User: The target is an HPt domain-containing protein from Planctomycetaceae, possibly just one domain of it, and the binder is a nanobody.

Target sequence: MISTQNLEPVRSEYADDEDFAELLEMFAEEIPDRRQRLEAAFADQNIEEVKTLAHQLKGAGGGYGYPDLTVVAARLESACKELDSAAMQTHYEALHAYLARITH

Starting nanobody: QVQLVESGGGLVQAGGSLRLSCAASGSDGSNHQMGWYRQAPGKQRELVATINPYGFQIYADSVKGRFTISRDNAKNTVYLQMNSLKPEDTAVYYCRHHDGGTKRRPTYWGQGTQVTVSS

Predicted starting complex, target first:
Amino acid sequence: MISTQNLEPVRSEYADDEDFAELLEMFAEEIPDRRQRLEAAFADQNIEEVKTLAHQLKGAGGGYGYPDLTVVAARLESACKELDSAAMQTHYEALHAYLARITH
Amino acid sequence: QVQLVESGGGLVQAGGSLRLSCAASGSDGSNHQMGWYRQAPGKQRELVATINPYGFQIYADSVKGRFTISRDNAKNTVYLQMNSLKPEDTAVYYCRHHDGGTKRRPTYWGQGTQVTVSS
């Protein structure tokens, strides 16, 4: 059972574009690994790795048609840059939950 | 307009290595993905690996651990380092450029470079 606030899958803006079909499938298949890496980095208090993962996911949001991913990932990245522990916790939880909704 | 030029293909023995390059011209280098596809005779073209300007990499399962995609944003060039090559990797390798954004943008393909892996 997945413990998330919202279990509904998120649909890519490119979902109906055949040129992106294989790309979107492979992106969704990669997400569990990225989610696990984010979780491990956060648990280890490895702020630089959390920031790096958030930065990469921020960039991936636009390329794969998930604009809300960019928003949530950008908030976590910013919290890491500011070393704001409360914001890091809040935005980590939001990003971690959002990633669970990217499925194929 | 974006033009893509692949290089680095060739004939190599199984277990060997090759490094492919794809130079893009006419791109401003911002927020776009580049990647490699391949097509073996009689098969559909398949995605091999992609990378975006922020370092987000994706690999096909068949090449994970053996192939590495990298990017030089200053040169607008992507590379595919192919190690532990197998005869199954024999294909024409195509570079692809995807413009990112909120609307469909043209995608661009290179002419392809042949990779042949002999047993």

Where do they meet?

Reply: The site is mostly helical. The target offers hydrophobic side chains from Phe20, Leu23, Met26, Phe27 and Tyr64, small residues such as Gly59 and Ala60, and charges including Glu30 and Arg34. Numbering is sequential along each chain, with no antibody scheme. Every structure, gain, loss and tie discussed here is a computational estimate rather than a measurement.

User: With the starting nanobody as the working design, can the Phe56Arg mutant out-bind it?

Reply: No, it is predicted to fall far short. Phe56, in CDR2, rests against target Phe27, Arg34, Gln56 and Ala60. The mutant has no reliable placement, but arginine would remove an aromatic ring and bring positive charge near target Arg34, both plausible costs.

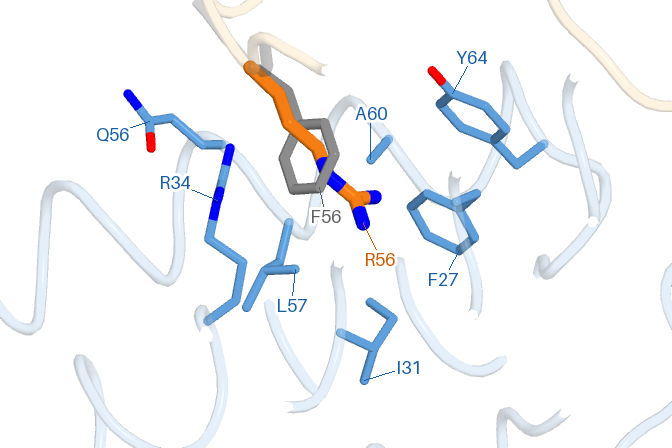
Phe56Arg overlaid on the earlier pose near target Phe27, Arg34 and Ala60, with the old side chain gray, the new one orange and target residues blue. Each close-up shows one of several predicted models, with close polar atoms joined by dashes; the discussion ignores those that don't recur across predictions.

User: Is Ile58Tyr a gain, a loss or neutral for binding?

Reply: A large predicted loss. Ile58, also in CDR2, lies against target Met26, Phe27 and Tyr64. How the mutant would sit is uncertain; tyrosine's long, rigid ring and polar hydroxyl may fit this greasy patch poorly.

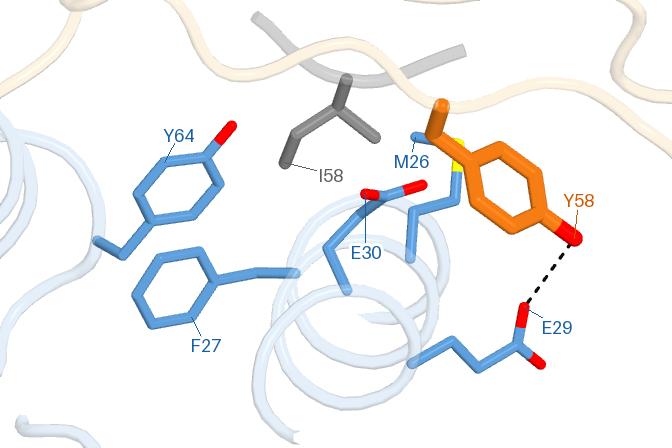
Ile58Tyr beside target Met26, Phe27 and Tyr64.

User: Is binding preserved with Tyr54Arg and Phe56Leu together?

Reply: No, predicted binding is sharply reduced, and no trustworthy pose emerges. In the working design, CDR2's Tyr54 leans on target His55 and Gly59. Leucine keeps position 56 hydrophobic but lacks a flat ring to offer target Phe27. Either swap could be responsible.

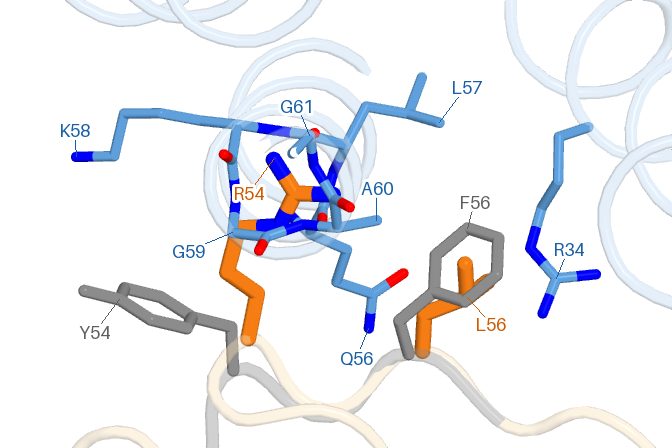
Tyr54Arg and Phe56Leu overlaid on the earlier pose, near target Arg34, Gln56 and Gly59.

User: Where does Arg104Lys land relative to the working design?

Reply: On par in the predictions. Neither side chain at this CDR3 position holds a steady contact with the target, and the positive charge remains. The swap is not kept.

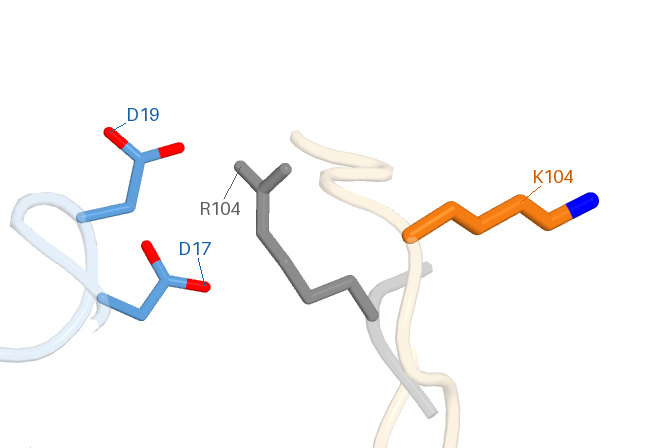
Arg104Lys with target Asp17 and Asp19.

User: Can Phe56Val with Tyr59Ser beat the working design?

Reply: No, it is expected to bind far less well, and its placement is unresolved. Valine is probably too short to span the space between target Phe27 and Ala60 as phenylalanine does. Binder Tyr59 only grazes target Met26, though shrinking it could also unsettle CDR2.

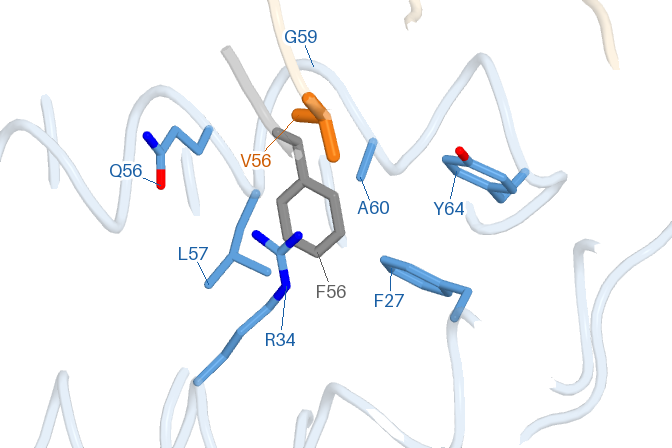
Phe56Val among target Phe27, Arg34 and Ala60.

User: How would you label Phe56Arg plus Gln57Arg: gain, loss or neutral?

Reply: A large computed loss, with no dependable pose. Binder Gln57 makes a backbone hydrogen bond with target Arg34, and Phe56 lies against that same residue. Two added positive charges could repel it, on top of the lost aromatic packing.

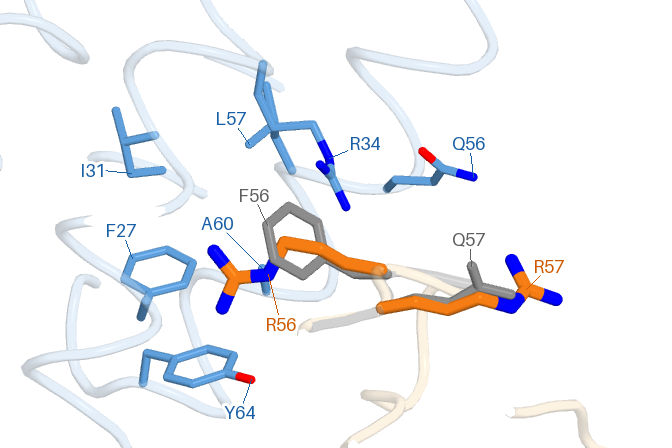
Phe56Arg and Gln57Arg overlaid on the earlier pose, near target Phe27, Arg34 and Gln56.

User: Does binding survive Phe56Ile with Thr102Val?

Reply: It is predicted to drop steeply. Thr102, in CDR3, has no lasting target contact, so suspicion falls on position 56, where branched isoleucine may not reproduce the ring's fit against target Phe27 and Arg34. The mutant's pose is uncertain, however, and neither swap is isolated.

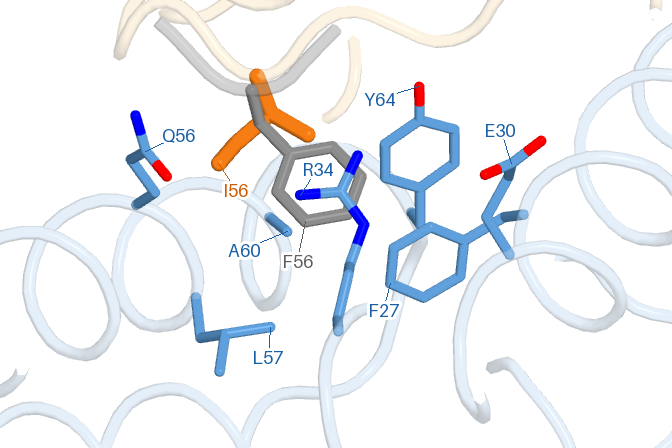
Phe56Ile near target Phe27, Arg34 and Ala60.

User: Where does Phe56Asn with Tyr59Phe land?

Reply: Below the working design in predicted binding. Asparagine puts a small polar amide where the ring meets target Phe27 and Ala60, while binder position 59, at the edge of target Met26, loses only a hydroxyl. The first seems the likelier cost, but there is no reliable pose to confirm it.

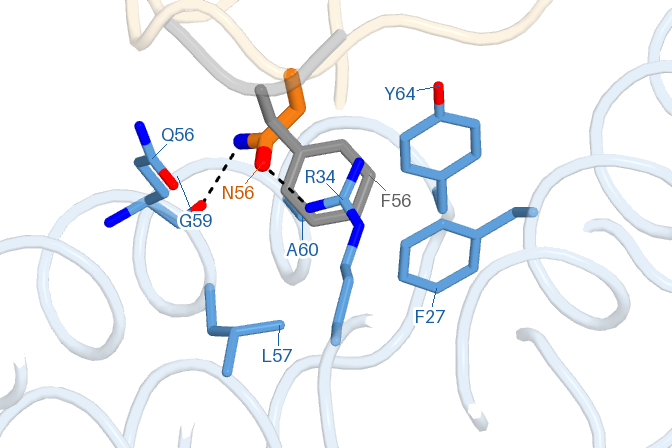
Phe56Asn near target Phe27, Gln56 and Ala60.

User: Can the mutant with Ile58Leu and His98Phe out-bind the working design?

Reply: Yes, it is predicted to. Leu58 retains isoleucine's contacts with target Met26, Phe27 and Tyr64 and also reaches Glu30. In CDR3, His98 meets target Leu23, whereas Phe98 meets both Leu23 and Phe20. Broader hydrophobic coverage may outweigh the loss of binder Gln33's hydrogen bond to target Tyr64. The credit cannot be divided, and both swaps enter the working design.

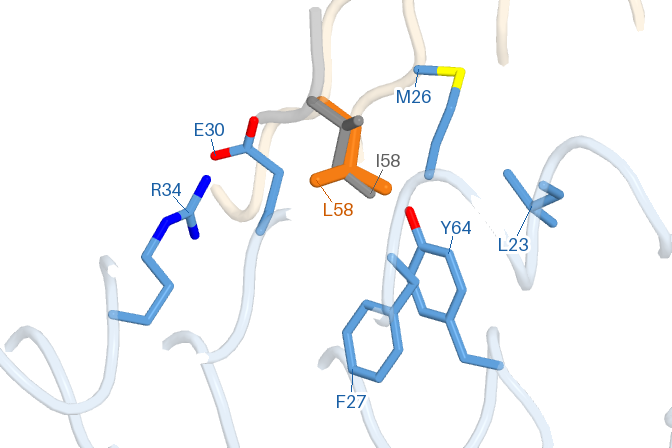
Ile58Leu against target Met26, Phe27, Glu30 and Tyr64.

User: Is Leu58Lys a gain, a loss or neutral?

Reply: A large predicted loss, leaving no convincing pose. Lysine might seem a partner for target Glu30, but leucine also covers target Met26, Phe27 and Tyr64. Burying a charge against those residues is probably costly.

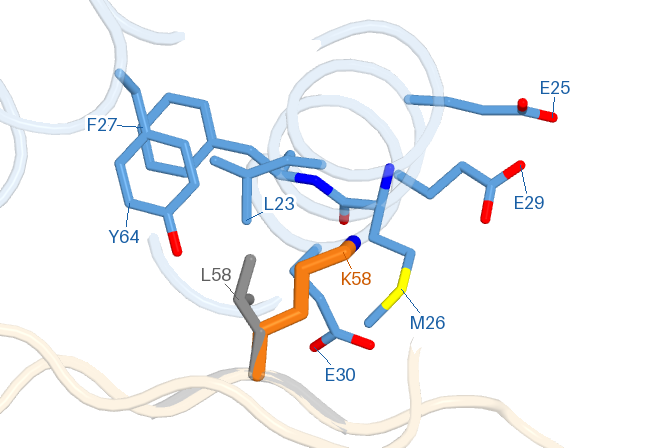
Leu58Lys overlaid on the earlier pose, near target Met26, Phe27 and Glu30.

User: Is binding preserved in Asn52Thr?

Reply: Preserved and improved, according to the predictions. Asn52, in CDR2, hydrogen-bonds to the backbone of target Gly59; threonine only brushes target Gly59, Ala60 and Tyr64. Binder Gln33 regains its hydrogen bond to target Tyr64, while binder Leu47 loses its packing and backbone hydrogen bond with target Glu22, and binder Thr50 leaves target Leu23. These contacts do not readily explain the gain. Thr52 is carried forward.

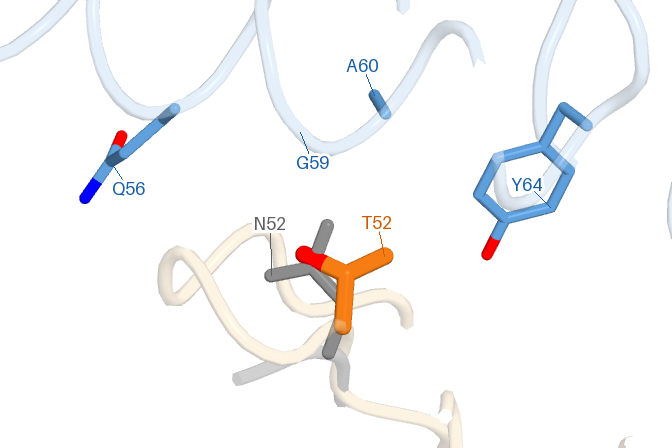
Asn52Thr beside target Gly59, Ala60 and Tyr64.

User: Where does Phe56Trp land relative to that working design?

Reply: Far below it in modelled binding. Tryptophan keeps the contacts with target Phe27, Arg34, Gln56, Leu57 and Ala60 and adds Ile31, but binder Gln57 loses its backbone hydrogen bond with target Arg34. The bigger ring may push the neighbouring backbone out of place, so touching more need not mean fitting better.

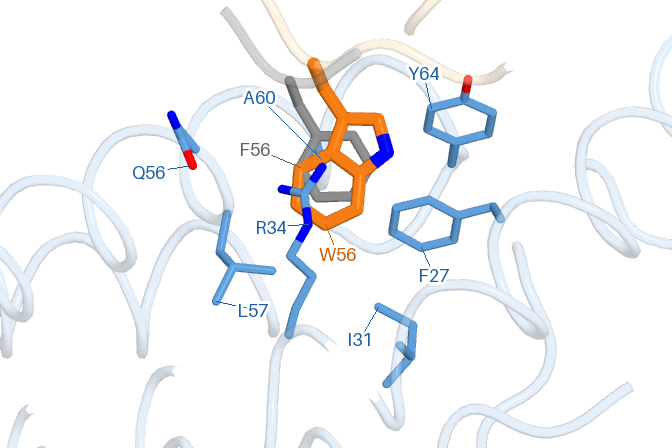
Phe56Trp among target Phe27, Ile31, Arg34 and Leu57.

User: Can Tyr54Glu out-bind the working design?

Reply: Yes, in the predictions it can. Tyr54 lies along target His55, Lys58 and Gly59; glutamate keeps His55 and Gly59. Elsewhere, binder Arg104 gains a salt bridge to target Asp17. A negative charge may suit the neighbourhood of target Lys58, although no salt bridge appears there. Glu54 joins the working design.

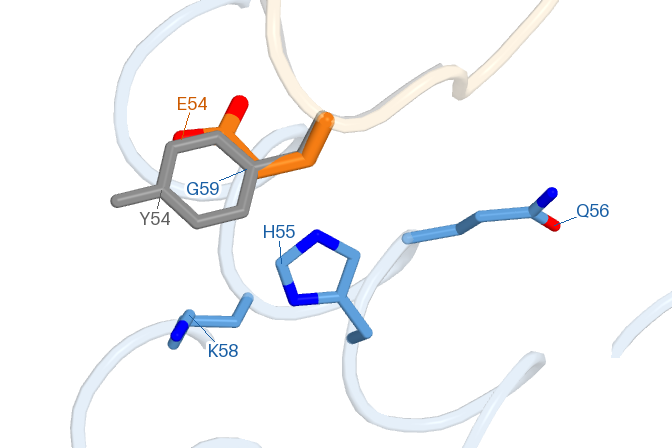
Tyr54Glu near target His55, Lys58 and Gly59.

User: Gain, loss or neutral for Gln33Val?

Reply: A predicted loss. Gln33, in CDR1, touches target Gly63 and Tyr64 and hydrogen-bonds to the tyrosine, while valine reaches only Gly63. The bridge from binder Arg104 to target Asp17 also goes. Binder Leu47, Thr52 and Arg96 pick up contacts with target Glu22, Tyr64 and Asp19 respectively, apparently too little to compensate in this design.

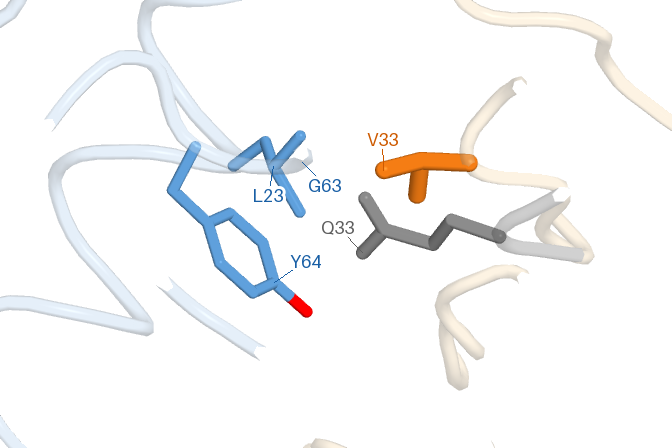
Gln33Val near target Leu23, Gly63 and Tyr64.

User: Is binding preserved when Gln33Val comes with Arg105Val?

Reply: No, computed binding is reduced. Position 33 again gives up target Tyr64, and CDR3 position 105 has no steady contact before or after. Binder Leu47 regains its packing and backbone hydrogen bond with target Glu22, and binder Thr52 meets target Tyr64. The Arg104 bridge survives here, which suggests that losing it is not the sole cost of Gln33Val.

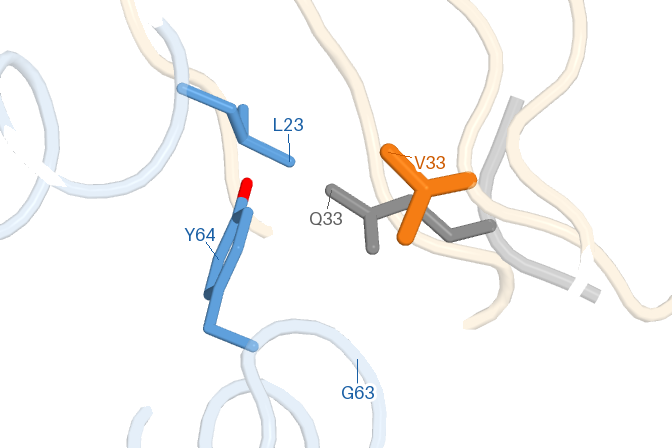
Gln33Val with target Leu23, Gly63 and Tyr64.

User: Where does Gln33Val with Thr107Ser land?

Reply: Below the working design, by prediction. Threonine and serine at this CDR3 position both just skim target Asp19. The rest resembles Gln33Val alone: the hydrogen bond to target Tyr64 and the bridge to target Asp17 disappear, while binder Leu47 and Thr52 gain packing. Serine seems to offer nothing in return.

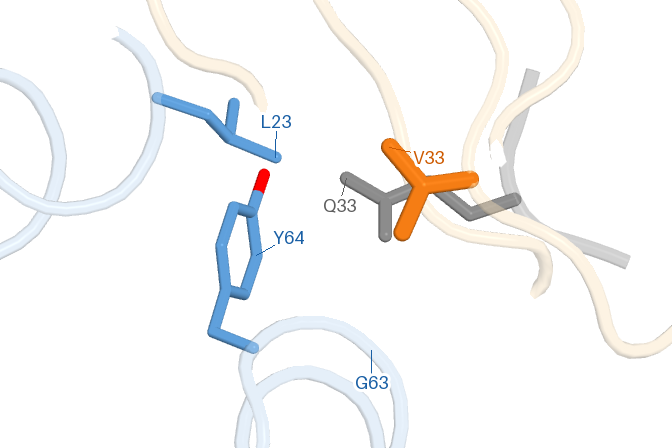
Gln33Val alongside target Leu23, Gly63 and Tyr64.

User: Can Arg105Val alone out-bind the working design?

Reply: No, it is predicted to tie, so Arg105 stays. Neither residue engages the target steadily. Binder Arg104 loses its bridge to target Asp17 without evident cost, suggesting that this charge pair contributes little.

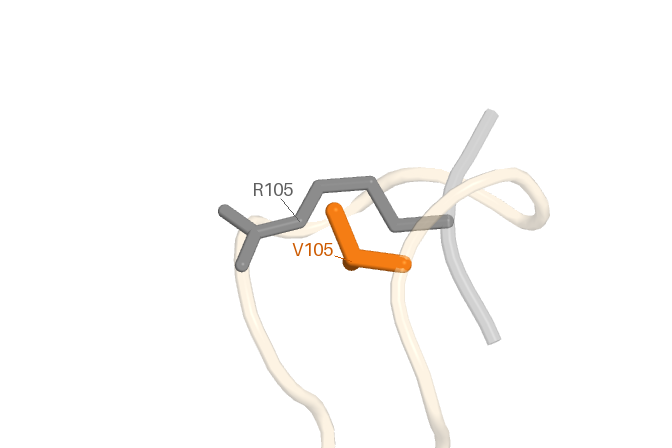
Arg105Val, with no target residue close enough to draw.

User: How would you label Gly100Val with Arg105Val?

Reply: Neutral for predicted binding. In CDR3, Gly100 grazes target Tyr14, and Val100 makes only glancing contact with target Tyr14, Gly62 and Gly63. Val105 now settles against target Tyr14 and Phe20, and the Arg104 bridge is lost. The added hydrophobic contact brings no clear benefit, and the working design is unchanged.

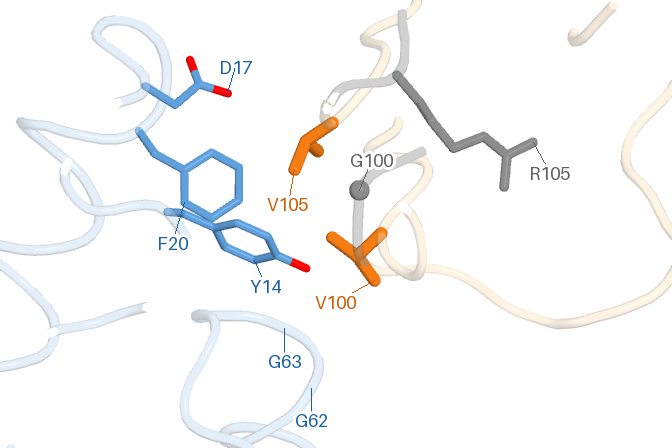
Gly100Val and Arg105Val near target Tyr14, Phe20, Gly62 and Gly63.

User: Is binding preserved with Gln33Val and Gly100Val together?

Reply: Preserved and improved in the predictions, and both swaps are kept. Val33 still touches only target Gly63, losing the hydrogen bond to Tyr64, and the Arg104 bridge goes. But Val100 now sits firmly against target Tyr14 and Phe20, where glycine only skims Tyr14. Binder Leu47 regains both interactions with target Glu22, and binder Thr52 meets target Tyr64.

Gln33Val loses alone, and Gly100Val ties when paired with Arg105Val, so context seems to matter. A shorter residue at 33 may let CDR3 settle onto the target's aromatic rings. With no mutant carrying Gly100Val alone, that cooperation remains an inference.

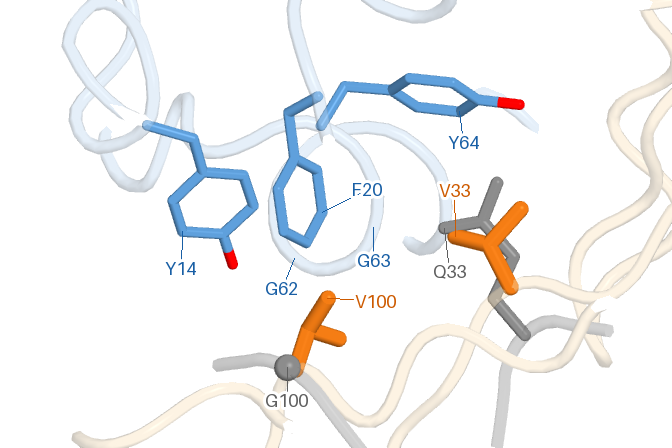
Gln33Val and Gly100Val near target Tyr14, Phe20, Gly63 and Tyr64.

User: Which design is best overall?

Reply: The one carrying Gln33Val, Asn52Thr, Tyr54Glu, Ile58Leu, His98Phe and Gly100Val. It is predicted to bind far better than the starting nanobody, and its interface is modelled with confidence.

Final sequence: QVQLVESGGGLVQAGGSLRLSCAASGSDGSNHVMGWYRQAPGKQRELVATITPEGFQLYADSVKGRFTISRDNAKNTVYLQMNSLKPEDTAVYYCRHFDVGTKRRPTYWGQGTQVTVSS

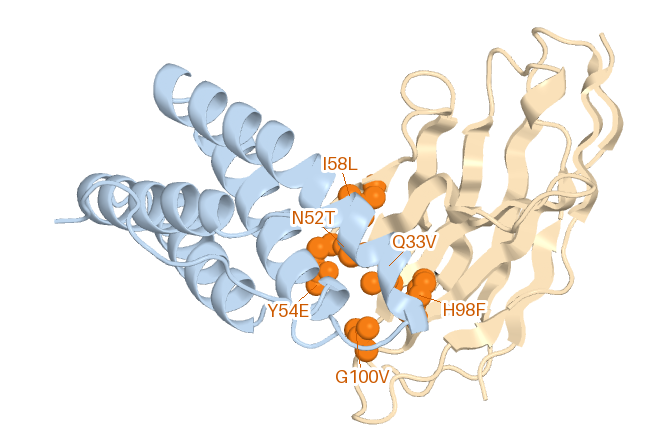
The final complex, with the target pale blue, the binder pale orange and side chains that differ from the start as orange spheres.

User: What does this target want from a binder?

Reply: The predictions favor a closely fitted hydrophobic centre in CDR2: Phe56 against target Phe27, Arg34 and Ala60, and a medium aliphatic residue, Leu58, across target Met26, Phe27 and Tyr64. Nearby, they prefer threonine to asparagine at binder position 52 and glutamate to tyrosine at 54. They also favor extending hydrophobic coverage to target Tyr14, Phe20 and Leu23 through CDR3, with Phe98 accompanying Leu58, and Val100 accompanying Val33.

Polar contacts surround this centre in the final model. Binder Leu47, Thr50, Gly55 and Gln57 hydrogen-bond with target Glu22, Tyr64, Gln56 and Arg34 respectively, while binder Lys64, Arg96 and Arg105 pair with target Glu30, Asp19 and Asp17.

The predictions argue against tyrosine or lysine at binder position 58, and against Val33 without Val100. Above all, they favor leaving Phe56 alone: every mutant that replaces it fares worse, whether the new side chain is charged, polar, aliphatic or a larger aromatic.